# A minibinder against a bacterial DinB-like protein

A lone tryptophan, set in a helix beside a histidine, was the most distinctive residue of a site otherwise rich in histidines, tyrosines and charged side chains. The site belonged to the target, a bacterial DinB-like domain-containing protein.

Target sequence: MNPQELEKLKYPIGQHHEHIKFTMEDVASWISDIAQFPAQISSLTENLSAEELNWLHRPDGWTIKQLVHHCADSHMNSFMRFKLALTEDTPSIKPYYEGRWAKLPDANMDEVSDSLMIISGIHRRWAVLLNSLDEKQLHRTFYHPQHRQEMNLGTTTSMYSWHCKHHLAHIQQALTHKGAF

Starting minibinder, 67 residues: NISLKDAAEIALLELVKFAERRVSEESVAYGLEKIVEFLEEVLENNDDGTVDIEELEDFVDQVFGDY

Predicted starting complex, target first:
Amino acid sequence: MNPQELEKLKYPIGQHHEHIKFTMEDVASWISDIAQFPAQISSLTENLSAEELNWLHRPDGWTIKQLVHHCADSHMNSFMRFKLALTEDTPSIKPYYEGRWAKLPDANMDEVSDSLMIISGIHRRWAVLLNSLDEKQLHRTFYHPQHRQEMNLGTTTSMYSWHCKHHLAHIQQALTHKGAF
Amino acid sequence: NISLKDAAEIALLELVKFAERRVSEESVAYGLEKIVEFLEEVLENNDDGTVDIEELEDFVDQVFGDY
Repeated sequence: MNPQELEKLKYPIGQHHEHIKFTMEDVASWISDIAQFPAQISSLTENLSAEELNWLHRPDGWTIKQLVHHCADSHMNSFMRFKLALTEDTPSIKPYYEGRWAKLPDANMDEVSDSLMIISGIHRRWAVLLNSLDEKQLHRTFYHPQHRQEMNLGTTTSMYSWHCKHHLAHIQQALTHKGAF
Repeated sequence: NISLKDAAEIALLELVKFAERRVSEESVAYGLEKIVEFLEEVLENNDDGTVDIEELEDFVDQVFGDY
């Protein structure tokens, strides 16, 4: 497979570009994406067989089950980062190695129901929190030490709106190709 | 395994993509520093001048990942 074909499989909706500026209308749209994600990922995955859950989303990529477990892990981390940034003055967060987490036994379970419940519970509370934020709170920050960058909560909301859609596209891609790449 | 040249090209492409997503010059400079360190470690520790693809992917995740 040539590099351009592989890149399209890795980023089916393109890469996220940081928003230096955003409106409250932008944020409302991003919150809507985050709030809808649990129903969307459940609809695609809750009735899949173990065979289907093991379909790859691209050559040498993650399986559908790994993508679901990853979304649970990633969004738990993000939710905690929001709470830290809202309660502390630009706290340094603990990064995680998503590729290493994806190799752990719990990220490779053939059942996704527990991770779907985690996603549902996290996103419900996350949406309540996000809808409560005013513009000043959306400019609060946390520090990402691996990137050596301060991240504000408005931009982070944009990133996780994209992240939800990004992995939904990966799951749909795996289903469309039946893991055959 | 892949060649050192191919590994360097992959790592630098990831840095370019990272820079396109970010506005922080410090983040980009740090990413470049980490790429240089990774490649130096490979040269010191690998007699055949090749890079384990899994090690490269883990490095890319360490420096440019976390979603």

Every structure and binding effect described here was computed, not measured. Each candidate carried one mutation in the current lead, the best binder design up to that point, and was compared with it.

## 1. Asp66Phe

Asp66Phe put an aromatic ring in the binder's C-terminal loop. The starting design had no reliable pose, so the aspartate's partners were unknown. The candidate ranked about the same and was not kept. The phenylalanine lay against target Pro95, Tyr97 and Gln146, but this packing brought no evident advantage.

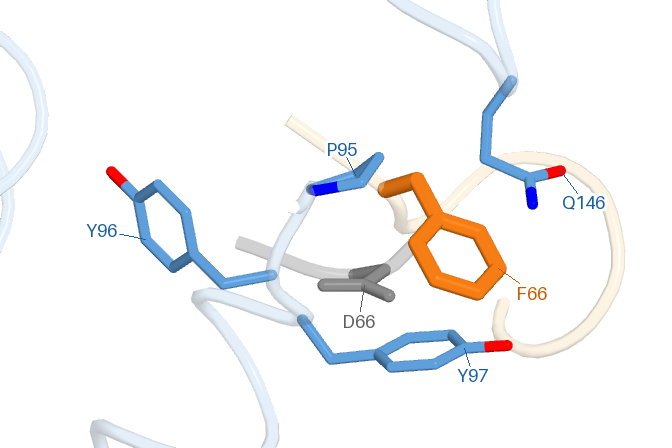
Asp66Phe near target Pro95, Tyr96, Tyr97 and Gln146, with the old binder laid onto the new pose, the old side chain gray, the new one orange and target residues blue. Dashes in these pictures mark polar contacts in a single prediction; a bond that most other predictions lack is treated as absent in the text.

## 2. Asp61Glu

Asp61Glu lengthened an acidic side chain in the binder's third helix, whose contacts were likewise undefined. This candidate ranked lower and was dropped. It could not be placed reliably either, so no contact explained the loss.

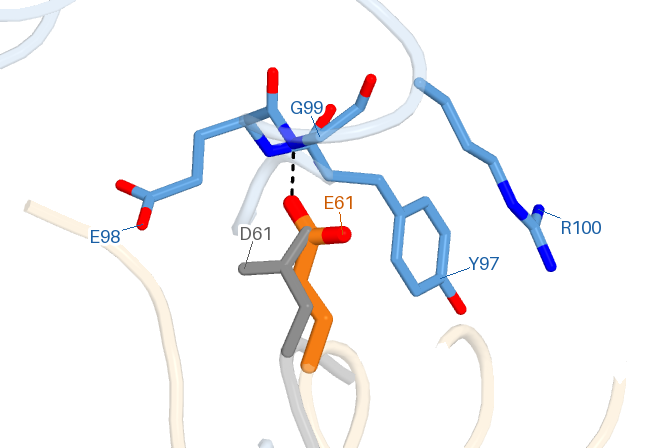
Asp61Glu with target Tyr97, Glu98, Gly99 and Arg100.

## 3. Lys17His

In the binder's first helix, Lys17His replaced a lysine with no assignable partners. The result was expected to be a stronger binder and became the current lead. The histidine hydrogen-bonded to target Glu7 and rested against both Glu7 and Gln15. A compact polar ring may have fitted this patch better than a flexible lysine, helping to define the pose.

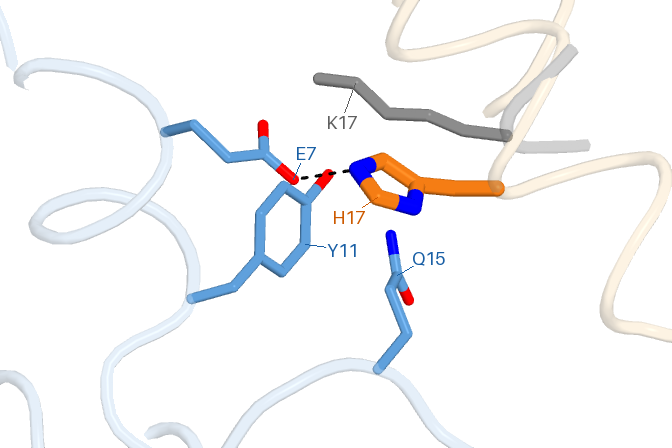
Lys17His beside target Glu7, Tyr11 and Gln15.

## 4. Asp61Lys

Asp61Lys reversed a charge that now sat close to the similarly acidic target Glu98. The aspartate touched target Tyr97 and Glu98, hydrogen-bonded to the backbone of Glu98 and Gly99, and bonded through its own backbone to Gln146. The candidate ranked lower and was discarded. Its pose was no longer well defined. Since glutamate had also fared poorly, the position probably disfavored long side chains of either charge.

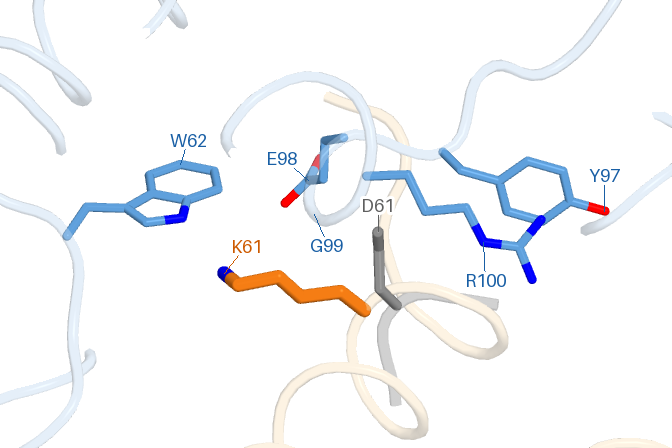
Asp61Lys with target Trp62, Tyr97, Glu98, Gly99 and Arg100.

## 5. Arg22Tyr

Arg22Tyr altered the loop after the binder's first helix, where the arginine leaned on target Ile20. Ranking higher, this candidate took over as the current lead. The tyrosine packed against target His147, Gln149 and Met151 and hydrogen-bonded to His147, while its backbone bonded to Glu18. A broad ring with a polar tip plausibly suited this partly polar surface.

The binder's tail also shifted. The backbone of Tyr67 exchanged a hydrogen bond to target Tyr160 for bonds to Tyr96 and Glu98, and the backbone of binder Asp66 lost its bond to target His144.

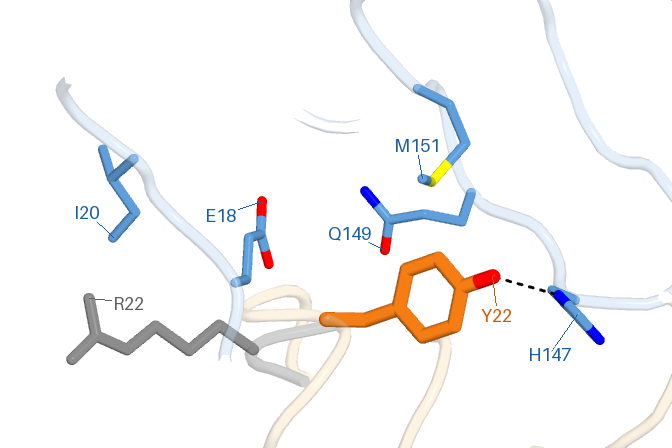
Arg22Tyr among target Glu18, Ile20, His147, Gln149 and Met151.

## 6. Gln62Asp

Gln62Asp placed a shorter, charged residue in the third helix. The glutamine had lain against target Tyr97, with its backbone hydrogen-bonded to Gln146. The candidate was expected to be a far stronger binder, and the mutation was carried forward. The aspartate kept those contacts and formed a salt bridge with target Arg100, which binder Asp58 gave up.

Elsewhere, binder Ser24 gained a hydrogen bond to target Gln149, and binder Tyr30 bonded to and packed against target Gln146. Binder Leu13 and Asp61 lost their packing with target Pro3 and Tyr97, respectively. Position 62 was probably the better place from which to pair with the arginine, though the wider adjustments may have contributed.

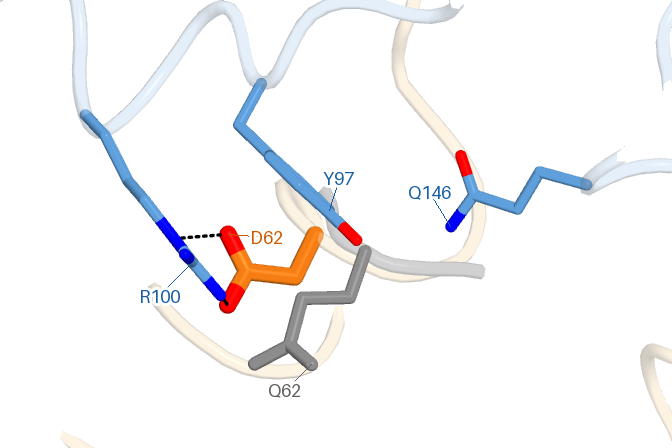
Gln62Asp with target Tyr97, Arg100 and Gln146.

## 7. Asp66Leu

Asp66Leu exchanged the tail's acid for a nonpolar residue of similar size. In the current lead, the aspartate formed a salt bridge with target Arg81 and hydrogen bonds to His144 and the backbone of Tyr96, packing against both. Its own backbone bonded to target Glu98.

The candidate ranked far lower, so aspartate stayed. Leucine settled against target Pro95, Tyr96, Tyr97 and Gln146, with a backbone bond to His147. Binder Tyr22 and Tyr67 gained contacts, while Glu14 and Glu20 in its first helix lost some. Nonpolar packing apparently could not replace the polar network. Phenylalanine may have cost nothing earlier because the starting design had no settled network to lose.

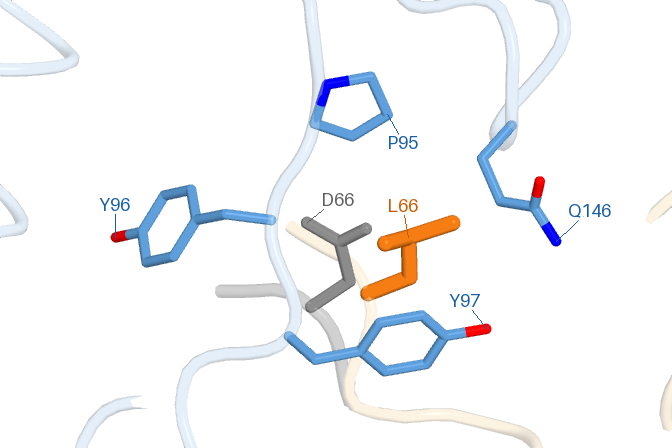
Asp66Leu near target Pro95, Tyr96, Tyr97 and Gln146, with the old binder laid onto the new pose.

## 8. Asp61Ser

Asp61Ser introduced a small, neutral residue where the binder's aspartate touched target Gly99 and remained near Glu98. It ranked higher and was adopted into the current lead. Serine hydrogen-bonded to the backbone of Gly99, although binder Glu20 lost a bond to target Gln15. The likely benefit was relief of charge repulsion without the added length that glutamate and lysine had shared.

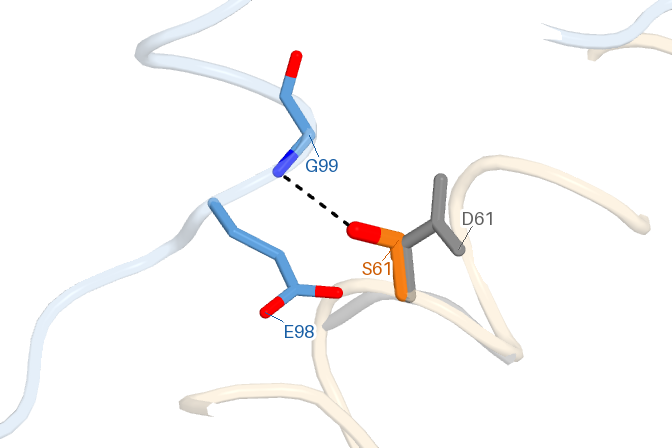
Asp61Ser beside target Glu98 and Gly99.

## 9. Ser27Ala

Ser27Ala removed a hydroxyl in the second helix that hydrogen-bonded to target Gln149 and to the backbone of His147 and Arg148. A weaker binder was expected, and serine was retained. Alanine only grazed the same residues, which suggested that the hydroxyl's bonds mattered and small size alone was not enough.

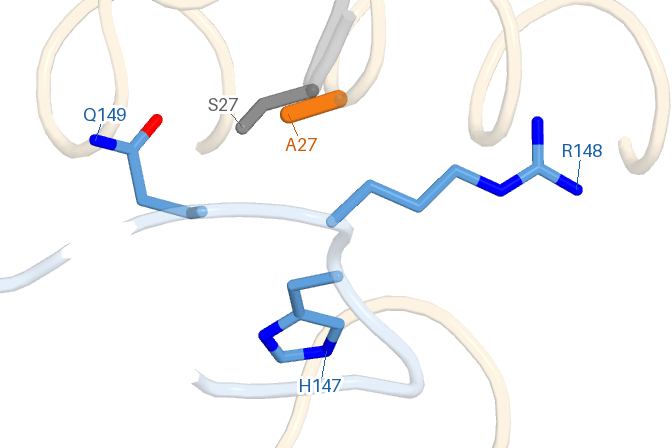
Ser27Ala with target His147, Arg148 and Gln149.

## 10. Val63Thr

Val63Thr made a third-helix side chain more polar while preserving its branched shape. The valine's backbone hydrogen-bonded to target His147. The ranking was essentially unchanged, and the current lead stood. Threonine kept the bond, presumably because it did not depend on the side chain.

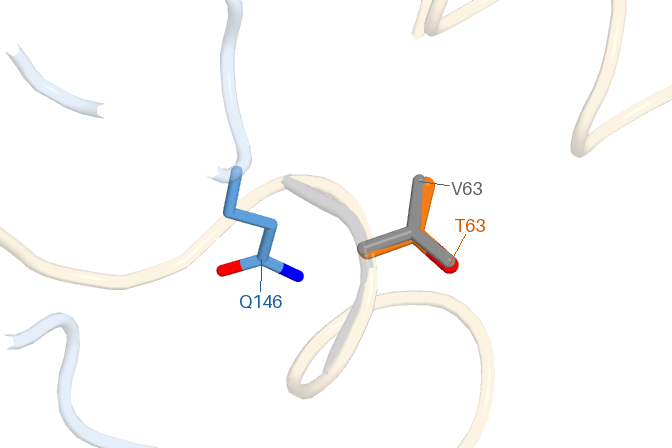
Val63Thr near target Gln146.

## 11. Val23Arg

Val23Arg brought a positive charge to a binder loop residue that packed against target Glu18 and bonded to it through the backbone. The candidate ranked about level and was set aside. Arginine preserved the backbone bond but lost the packing and formed no salt bridge, and binder Glu20 stopped packing against target His17. Merely bringing opposite charges near each other seemed insufficient.

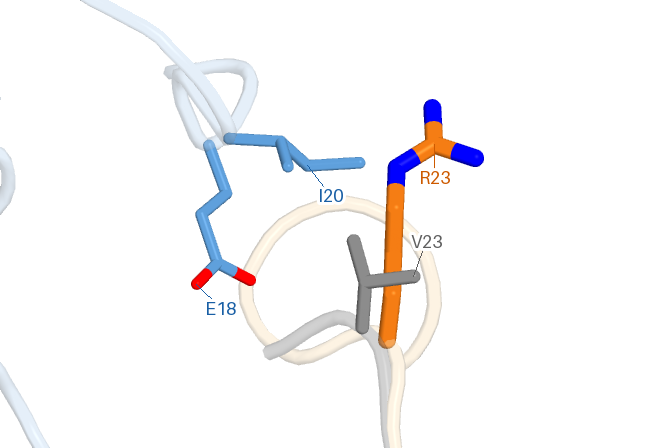
Val23Arg with target Glu18 and Ile20.

## 12. Glu54Gln

Glu54Gln neutralized a third-helix glutamate that made a salt bridge with target Lys103. Predicted binding hardly moved, and the mutation was not kept. Glutamine made only glancing contact with the lysine, so this particular bridge probably contributed little.

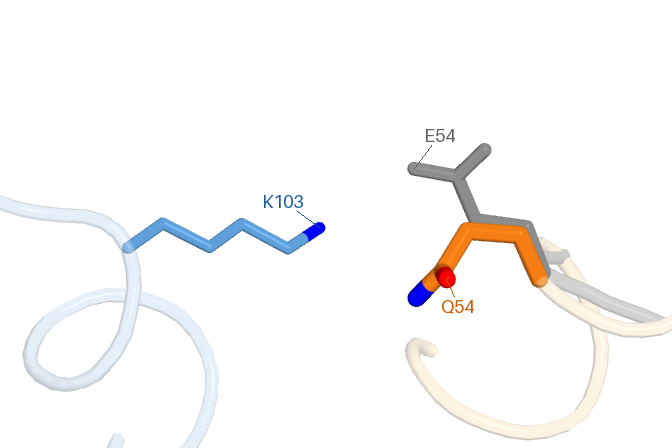
Glu54Gln beside target Lys103.

## 13. Glu20Gln

Glu20Gln turned an acid into an amide in the first helix. The glutamate touched target Gln15 and His17, hydrogen-bonded to His17, and shared a backbone-to-backbone bond with Glu18. The two designs ranked alike, leaving the current lead in place. Glutamine retained only the His17 packing and the backbone bond, suggesting that the other contacts were dispensable.

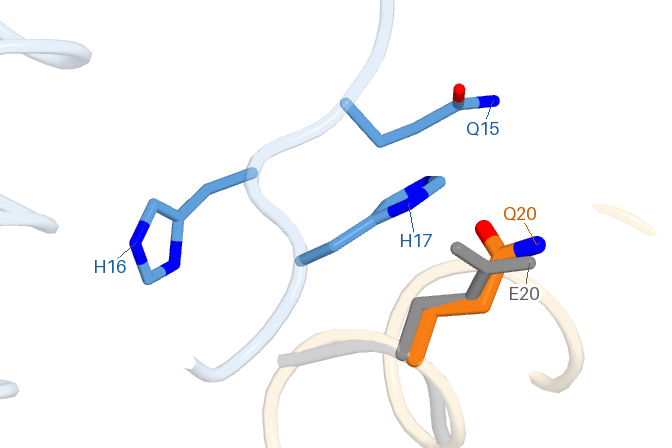
Glu20Gln with target Gln15, His16 and His17.

## 14. Glu26Tyr

Glu26Tyr put a ring on the second helix, where glutamate scarcely reached target Arg148. No real change in rank followed, and the candidate was passed over. Tyrosine engaged the arginine no better. Binder Ser24 and Ser27 lost bonds to target Gln149 and the Arg148 backbone, respectively, perhaps offset by binder Glu14 no longer lying close to the like charge of target Glu7.

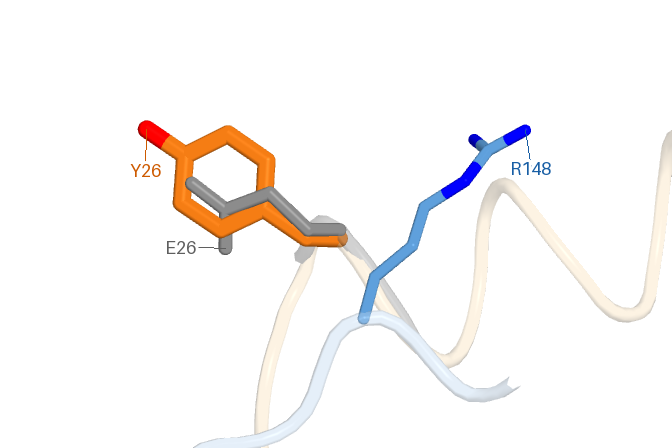
Glu26Tyr near target Arg148.

## 15. Leu13Tyr

Leu13Tyr enlarged a first-helix residue that only brushed target Pro3 and Glu7. The candidate was expected to bind about as well and was not carried forward. Tyrosine did pack against Pro3, but that contact was probably too peripheral to matter.

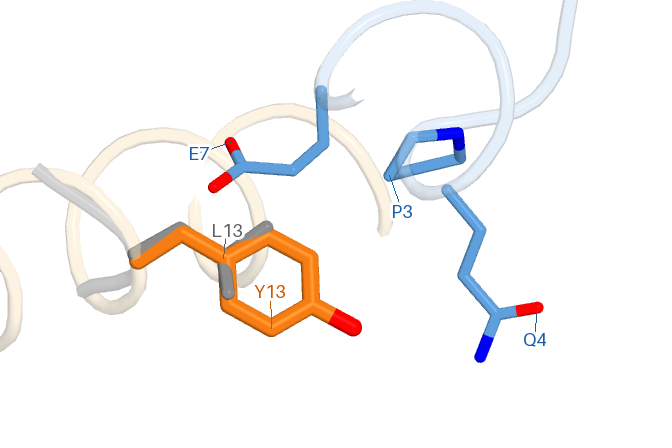
Leu13Tyr with target Pro3, Gln4 and Glu7.

## The final design and the target's preferences

The best design came from candidate 8 and combined Lys17His/Arg22Tyr/Asp61Ser/Gln62Asp. It ranked far higher than the starting design, and its interface was predicted with confidence.

Final sequence: NISLKDAAEIALLELVHFAERYVSEESVAYGLEKIVEFLEEVLENNDDGTVDIEELEDFVSDVFGDY

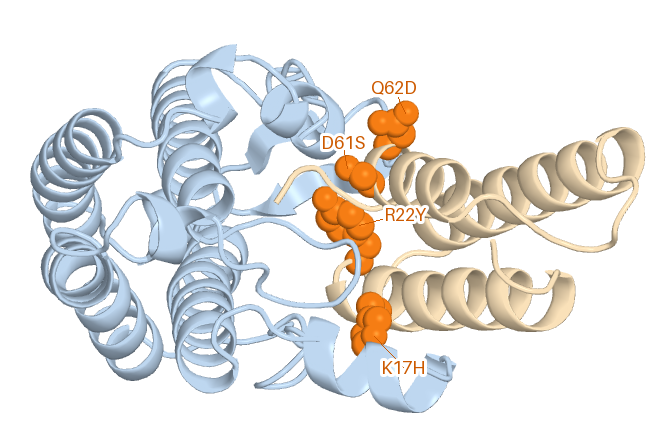
The whole final complex, with the target pale blue, the binder pale orange and side chains that differ from the start as orange spheres.

The predictions favored short acidic side chains at binder positions 62 and 66, paired with target Arg100 and Arg81, and mutations at these positions produced the largest effects. They also favored polar rings: histidine at 17 against target Glu7 and Gln15, and tyrosine at 22 against target His147, Gln149 and Met151. Where the binder met the target's backbone, at positions 27 and 61, the small hydroxyl side chain of serine was preferred.

The mutations tried at binder positions 13, 20, 23, 26, 54 and 63 made little difference. The predictions argued against long charged residues at 61, removal of the hydroxyl at 27, and trading the polar network at 66, once established, for nonpolar packing.